# Shaping a minibinder for a hemerythrin-like protein

The starting design is a helical, 91-residue minibinder set against a hemerythrin-like domain-containing protein from Pseudomonadota.

Target: MQEIYPPMKEQEIFSWNDGFKLGYSPMDKTHEEFVEIVNTMLTCSDSKLAQHLDSFVAHAEDHFSQELCWMKETDFPNTACHAEQHDAVMHSVREVREHLRTGGDPEAARRLAAALAEWFPGHADYLDAALAQWMVKKRVGAVPIVLRRNLGFREDKRD

Starting binder: MSLREYLREKLKNMSRSEQVEFLLEFFSKRFGLSIGERVELRLMLANMLMMVSSKMSDKQKERYNKSMERMSPPAREVFQIFFNVLKELNS

The predicted pose of the binder on its target:
Amino acid sequence: MQEIYPPMKEQEIFSWNDGFKLGYSPMDKTHEEFVEIVNTMLTCSDSKLAQHLDSFVAHAEDHFSQELCWMKETDFPNTACHAEQHDAVMHSVREVREHLRTGGDPEAARRLAAALAEWFPGHADYLDAALAQWMVKKRVGAVPIVLRRNLGFREDKRD
Amino acid sequence: MSLREYLREKLKNMSRSEQVEFLLEFFSKRFGLSIGERVELRLMLANMLMMVSSKMSDKQKERYNKSMERMSPPAREVFQIFFNVLKELNS
């Protein structure tokens, strides 16, 4: 066996859908942009990969900075866990960008895009869902308006 | 010293980011990783380390198992030793 971790076989299309929504609109918007750029890197020609990787770097830096700001401003628990994941992504992205800059095989960028597509759903479900729920509570309060309506049906009888 | 004991001694004083990079370099030296393999493995290691510190949901277990199935058998065996050491260090 030449490779110990062979390239991911394309089994499903990586594109934005409602299954990715976590319920905090600023995060859902940046996640949609993340998915779009990664899909472009999966599907573009080899000659366009460096350009789109640069777009991804810019987006990821802004996206991860914004999440860090949200976590720090609200004293979110487990901020370090998010940062460690983001650091791994940025380390890989910068490594591949330098590889392309020095004339390396663009296949590395294609593998990066595939790895991001595999990584993102788990990261979103495990870490970002908790942050999204936290941010909704901090920005809207402890009880959503929908739940308040359900609780209020007994108030009609008490009053 | 067994591989397990060696890894425990090396990993116990590292941050998670340091553990990811150490394990990646260990794999690189032992198996000779291409840059594409390094990138994919780094993200898998980062996700695994997060899941080691908390209980895995059924979805997370499924994603982990799919990732392990992509590894060659010799690499998967070494990776499992890593996972067990990291779980012990986080207990």
């Amino acid at each position: 066996m030449q490779e110990i971790y062979p390239p991911m076989k394309e089994q499903e299309i990586f594109s934005w859908n409602d299954g990715f929504k976590l319920g905090y609109s600023p995060m859902d918007k940046t996640h949609e942009e993340f998915v779009e750029i990664v899909n472009t890197m999966l599907t573009c020609s080899d000659s366009k990969l460096a350009q789109h990787l640069d777009s991804f770097v810019a987006h990821a830096e802004d996206h991860f900075s914004q999440e860090l700001c949200w976590m720090k401003e609200t004293d979110f628990p487990n901020t370090a866990c998010h940062a460690e994941q983001h650091d791994a992504v940025m380390h890989s992205v910068r490594e591949v960008r330098e590889h392309l800059r020095t004339g390396g095989d663009p296949e590395a960028a294609r593998r990066l895009a595939a790895a991001l597509a595999e990584w993102f759903p788990g990261h979103a479900d495990y870490l970002d869902a908790a942050l999204a729920q936290w941010m909704v509570k901090k920005r809207v309060g402890a009880v959503p308006i929908v739940l308040r309506r359900n609780l209020g049906f007994r108030e009609d009888k008490r009053d | 010293m067994s591989l397990r004991e060696y890894l425990r001694e090396k990993l116990k004083n590292m941050s998670r980011s340091e553990q990811v990079e150490f394990l990646l370099e260990f794999f690189s030296k032992r198996f000779g990783l291409s840059i594409g393999e390094r990138v994919e493995l780094r993200l898998m290691l980062a996700n695994m380390l997060m899941m080691v510190s908390s209980k895995m949901s059924d979805k997370q277990k499924e994603r982990y198992n799919k990732s392990m199935e992509r590894m060659s058998p010799p690499a998967r065996e070494v990776f499992q030793i890593f996972f067990n050491v990291l779980k012990e260090l986080n207990s």

Binder helix 3 lies along the target's helices, with L43 among the target's A88, V89, A115, L116 and W119. Other binder residues gather around I4 and Y5 in the target's N-terminal loop.

Every structure and outcome here is computed, with no measured affinity behind it. All mutations are in the binder, and each mutant is compared with the reference, the best design so far.

## 1. Q60N/R63N

In binder helix 4, Q60 rests against target Y126 and R63 against target P121. Is this mutant a stronger or weaker binder than the reference?

Prediction: Neither, about on par.

N60 now meets target G122, and N63 target E118. The original contacts seem replaceable.

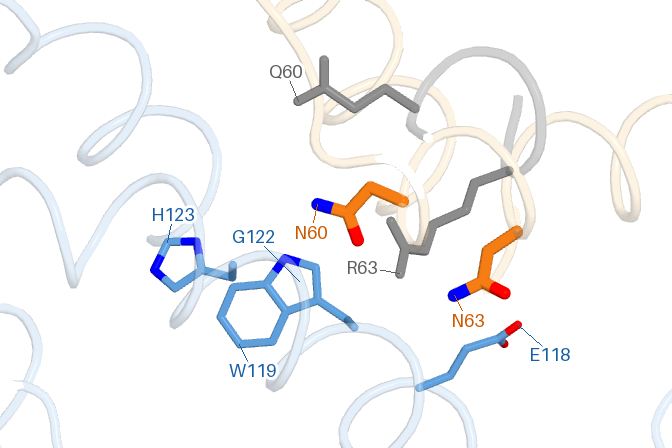
Q60N/R63N near target E118, W119, G122 and H123, with the old binder laid onto the new pose (old side chains gray, new orange, target blue). Each close-up shows one of several predicted models, with close polar atoms joined by dashes; the description keeps to bonds found in a majority of the models.

## 2. E37Q/Q60D

Binder E37, in helix 3, touches target E3 and hydrogen-bonds to the target backbone at I4 and Y5. Q60 meets target Y126. How does the mutant compare with the reference?

Prediction: It binds comparably.

Q37 only grazes target E3 and R111, and D60 target Y126, suggesting that neither original contact is essential.

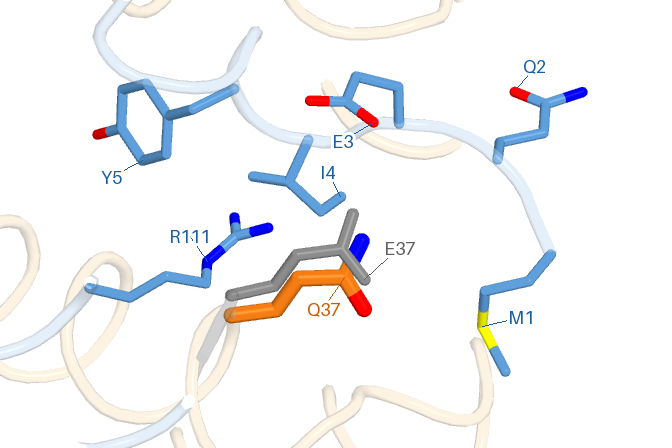
E37Q beside target E3, I4, Y5 and R111.

## 3. F27Y/E40W

Binder F27, in helix 2, leans on target I4. E40, in helix 3, touches target Y5 and forms a salt bridge with target R111. Would these mutations make binding suffer?

Prediction: No, it would hold steady.

Y27 nearly loses target I4, while W40 covers I4 and Y5 and hydrogen-bonds to Y5. These contacts may offset the lost bridge.

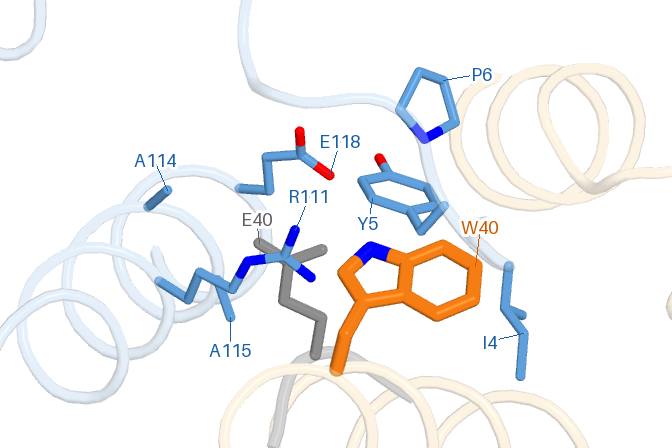
E40W among target I4, Y5, R111 and A115.

## 4. E21Q/R42Q

Binder E21, in helix 2, hydrogen-bonds to target H91. R42, in helix 3, touches target A88 and H91, hydrogen-bonds to S92 and pairs with E95. How does this mutant look for binding?

Prediction: Poor; binding deteriorates sharply.

Q21 loses its hold, and Q42 makes just a hydrogen bond to target A88's backbone. Dismantling this polar network probably explains the drop, though the two mutations' shares are unknown.

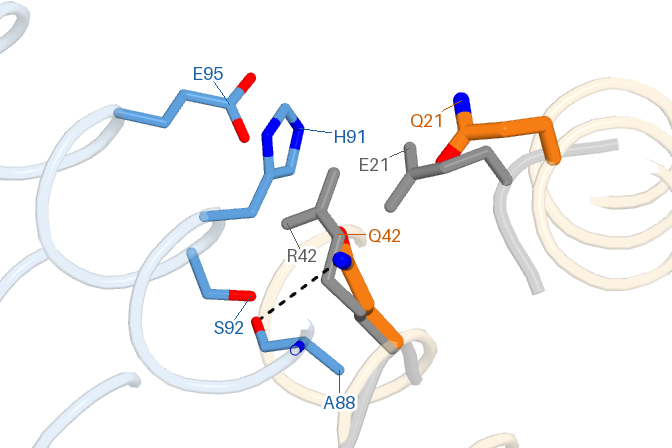
R42Q/E21Q facing target A88, H91, S92 and E95.

## 5. F22Y/E37Q

Binder F22, in helix 2, has no lasting target contact, while E37 bonds to the backbone of target I4 and Y5. Does binding rise?

Prediction: Yes, it rises, and this mutant becomes the reference.

Y22 stays off the target, and Q37 hydrogen-bonds to target M1's backbone. Removing a negative charge near target E3 could help, but E37Q brought no gain alongside Q60D, so the cause is unsettled.

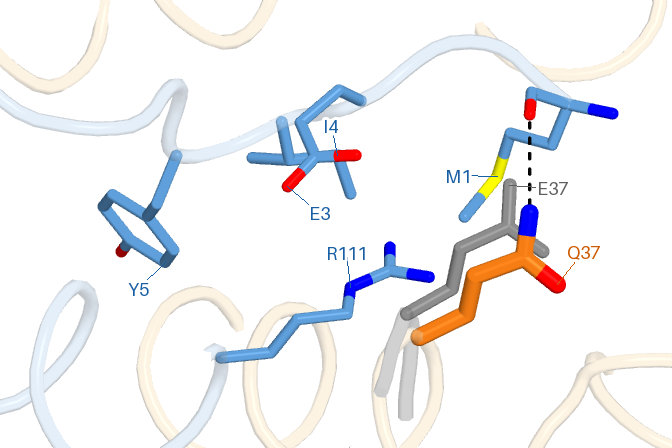
E37Q beside target M1, E3, I4 and Y5.

## 6. R38N/L43G/R63K

Binder R38, in helix 3, forms a salt bridge with target E95, and R63 with target E118. L43 sits against target A115 and W119. Does binding drop?

Prediction: Yes, it drops steeply.

The mutant cannot be placed reliably, so its contacts are unknown. Glycine removes a hydrophobic anchor and tends to destabilize helices, while asparagine cannot form a salt bridge; either could contribute.

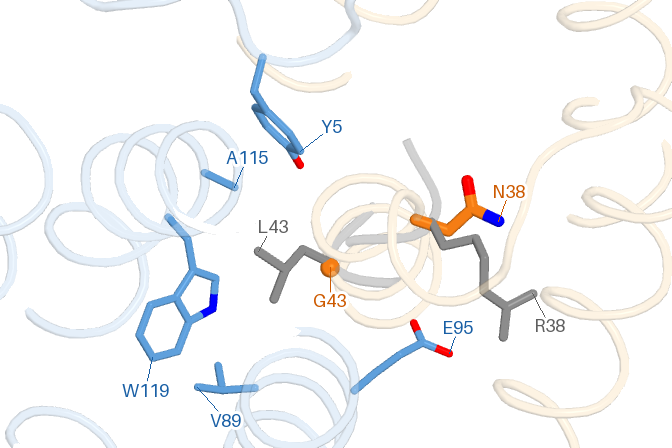
L43G/R38N laid onto the earlier design's pose, near target V89, E95, A115 and W119.

## 7. E21K/M56L/M71L

Binder E21 bonds to target H91. In the binder's loops, M56 brushes target Y126, and M71 target M1 and I4. Is the mutant stronger or weaker?

Prediction: Weaker.

L71 settles against target I4 and Y5, but K21 and L56 make no lasting contact. As in mutant 4, losing the H91 bond is a plausible cost.

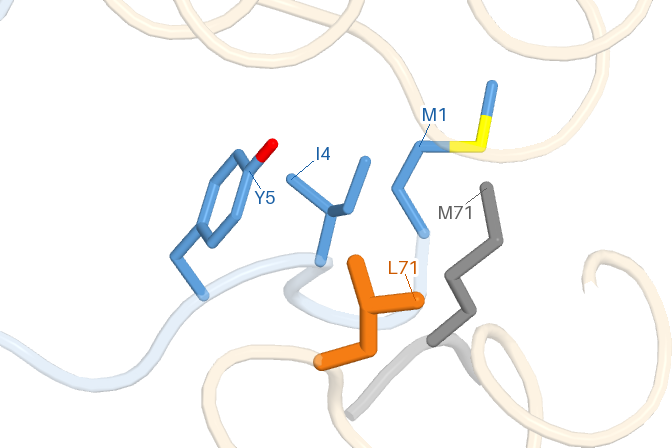
M71L next to target M1, I4 and Y5.

## 8. S54H/R70E

Binder S54, in a loop, skims target Y126. R70, in helix 4, touches target P6 and bonds to I4's backbone. How does the mutant compare?

Prediction: It binds worse than the reference.

H54 reaches target C81 and Y126, but E70 only grazes target E3 and Y5. The charge reversal may hurt by removing the backbone bond and putting two acids close together.

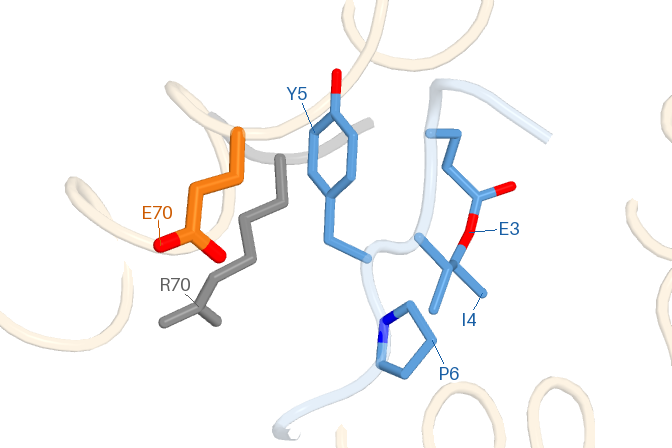
R70E near target E3, I4, Y5 and P6.

## 9. S54H/Q60L

Binder S54 lightly touches target Y126, and Q60 now hydrogen-bonds to target G122's backbone. Would binding suffer?

Prediction: Yes, it would suffer.

H54 meets target C81, and L60 target Y126. Leucine's side chain cannot hydrogen-bond, and the polar N60 and D60 were tolerated earlier, so polarity may matter here. S54H could also contribute.

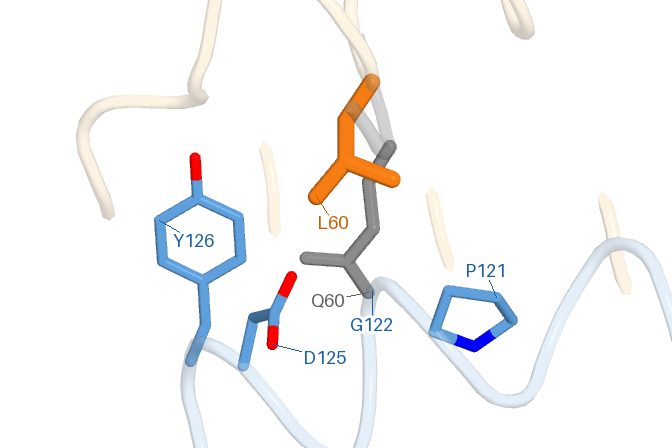
Q60L near target G122, D125 and Y126, with the old binder laid onto the new pose.

## 10. I35V/V39A

In binder helix 3, I35 contacts target E95, V96, H99 and A108, and V39 contacts target S92 and L112. How does this pair look for binding?

Prediction: Promising; binding improves, making this the reference.

V35 keeps all but A108, and A39's backbone hydrogen-bonds to target S92. Binder E40 gains target A115, and L43 gains target L116. Smaller side chains may let the helix seat more closely.

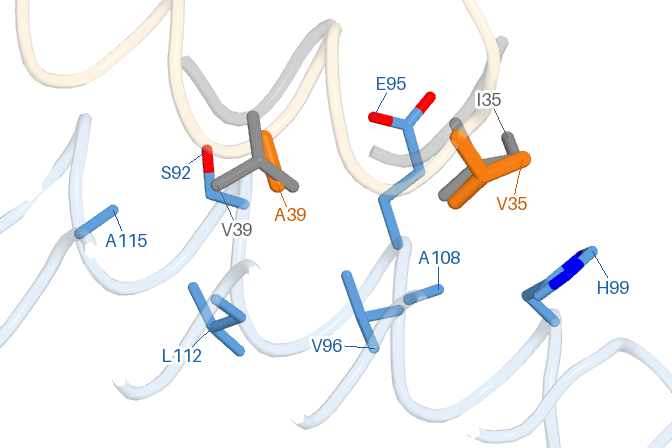
I35V/V39A against target S92, E95, V96, H99 and L112.

## 11. L33M/G36Y

Binder L33, in a loop, rests on target I4. G36, in helix 3, just brushes target A108 and R111. Does binding rise?

Prediction: No, it falls a long way.

M33 keeps target I4. Y36 presses against target A108 and R111 and hydrogen-bonds to R111, while binder Q37 loses that arginine. Despite its added contacts, the ring may crowd a tight spot.

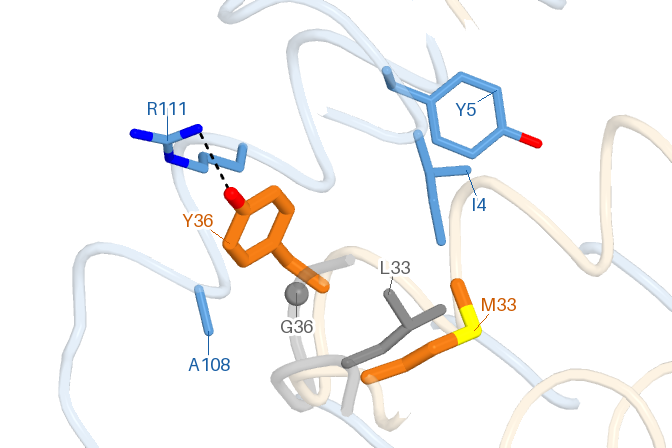
G36Y/L33M by target I4, Y5, A108 and R111.

## 12. Q37E/S72G/L86F

Binder Q37 now touches target Y5 and R111. S72, in a loop, shares a backbone hydrogen bond with target I4, and L86, in helix 5, is off the interface. Does binding drop?

Prediction: Yes, it drops heavily.

E37 touches target I4 and R111, G72 loses the backbone bond, and F86 remains off the target. Glycine may loosen the loop, though the restored charge or a fold disturbed by F86 could also matter.

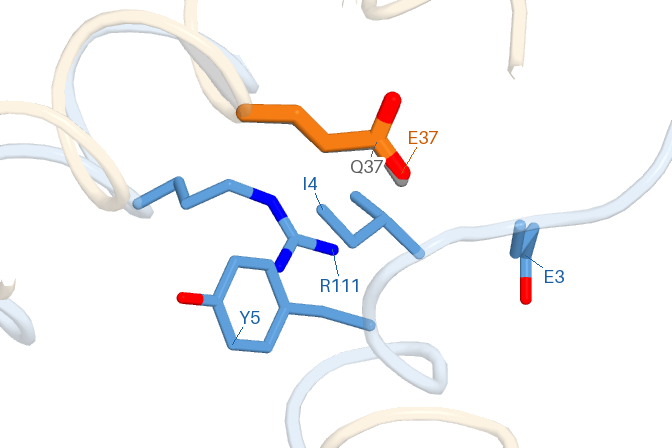
Q37E beside target E3, I4, Y5 and R111.

## 13. R38M/L43M

Binder R38 pairs with target E95, and L43 nestles among target A88, V89, A115, L116 and W119. Is the mutant stronger or weaker?

Prediction: Much weaker.

M38 scarcely reaches E95, while M43 keeps all but A88. The lost salt bridge is a likely cost, and flexible methionine may fit less well than leucine. As in mutant 6, the two positions change together, so their effects cannot be separated.

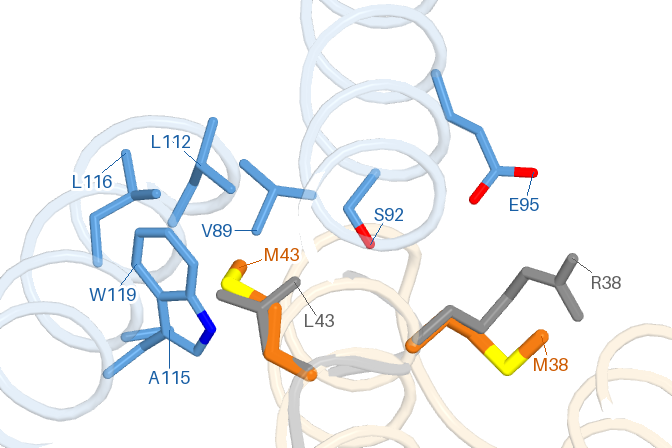
L43M/R38M facing target V89, E95, A115, L116 and W119.

## 14. R16G/S53Q/S54H

Binder R16, in helix 2, forms a salt bridge with target E84. S53, in helix 3, has no lasting contact, and S54 skims target Y126. How does the mutant compare?

Prediction: It binds better and becomes the reference.

G16's backbone and Q53 both hydrogen-bond to target E84, binder L49 moves against it, and H54 meets target L127. Removing arginine may make room around E84. S54H also appeared in two weaker mutants, so its value is uncertain.

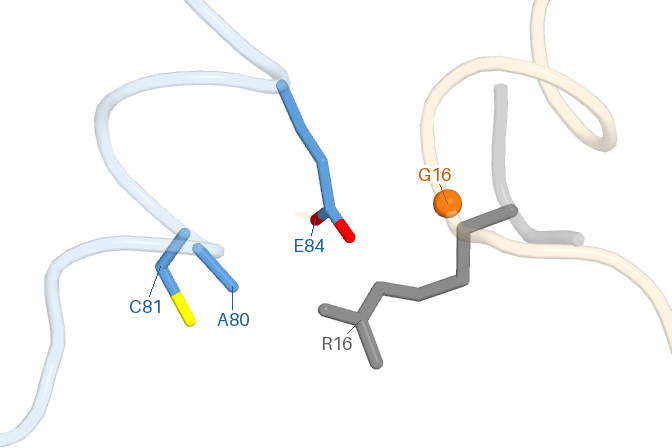
R16G near target A80, C81 and E84.

## 15. A39L/K66D

Binder A39 sits against target S92 and L112, while K66, in helix 4, makes no lasting contact. Would binding suffer?

Prediction: Yes, badly.

L39 keeps both neighbors but loses the backbone bond to S92, and D66 grazes target K9. The binder's G16 and E21 also lose their hydrogen bonds. Leucine may wedge the helix outward, consistent with the gain from smaller residues in mutant 10.

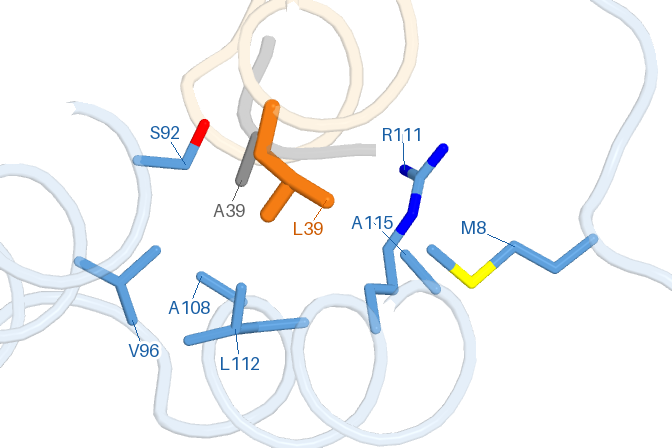
A39L among target S92, V96, L112 and A115.

## 16. L33F/E40P/K55E

Binder L33 touches target I4, E40 meets target Y5 and A115 and pairs with R111, and loop residue K55 brushes target Y126. How does this mutant look for binding?

Prediction: Unremarkable, with binding about unchanged.

F33 and E55 keep similar contacts, and P40 retains Y5 and A115. Binder Q37 gains bonds to the target loop's backbone, perhaps compensating. Again the R111 bridge seems dispensable.

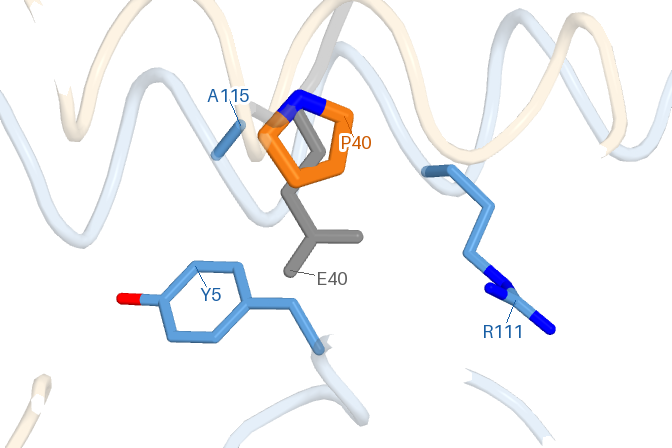
E40P beside target Y5, R111 and A115.

## 17. S15D/R42K/R63A

Binder S15, in a loop, skims target E84, and R63 skims target E118 and P121. R42 bonds to target S92 and pairs with E95. Does binding rise?

Prediction: No, it falls sharply.

D15 stays near target E84, and A63 loses contact. K42 hydrogen-bonds to target H91 but gives up the S92 bond and E95 bridge. Arginine's broad, branched tip probably matters beyond its charge, though repulsion between D15 and E84 may contribute.

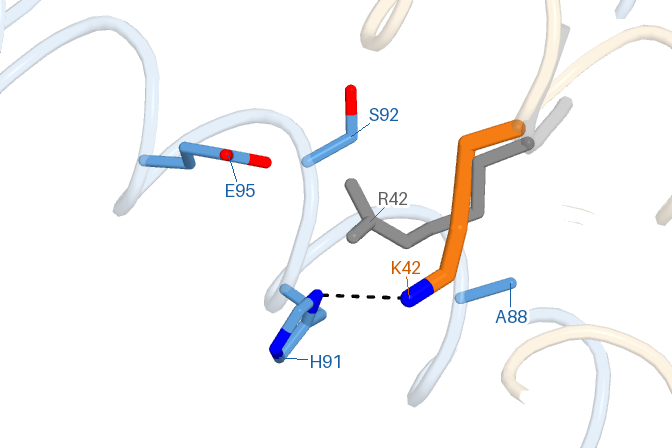
R42K facing target A88, H91, S92 and E95.

## What this target wants

The best design is mutant 14, carrying R16G/F22Y/I35V/E37Q/V39A/S53Q/S54H. Its modelled interface is confident, and it is predicted to bind far better than the start.

Final binder: MSLREYLREKLKNMSGSEQVEYLLEFFSKRFGLSVGQRAELRLMLANMLMMVQHKMSDKQKERYNKSMERMSPPAREVFQIFFNVLKELNS

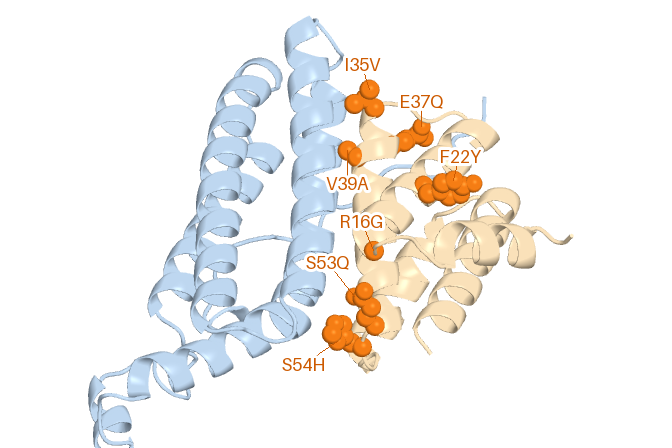
The final complex, with the target pale blue, the binder pale orange and side chains that differ from the start as orange spheres.

Because mutations came in groups, preferences at single positions are inferences. The predictions favor a close-fitting binder helix 3, with leucine at 43 in the hydrophobic patch by target W119, and compact residues at 35, 36 and 39. They favor arginines at 38 and 42 facing target E95, and glutamate at 21 for target H91.

At the edges, they favor binder G16 with Q53 around target E84, a polar residue at 60, and R70 and S72 holding the target's N-terminal loop. Binder position 40 tolerates very different side chains. The changes to avoid, on these predictions, are added bulk at 36 or 39, an acid at 70, and substitutions that break the polar network around target H91, S92 and E95.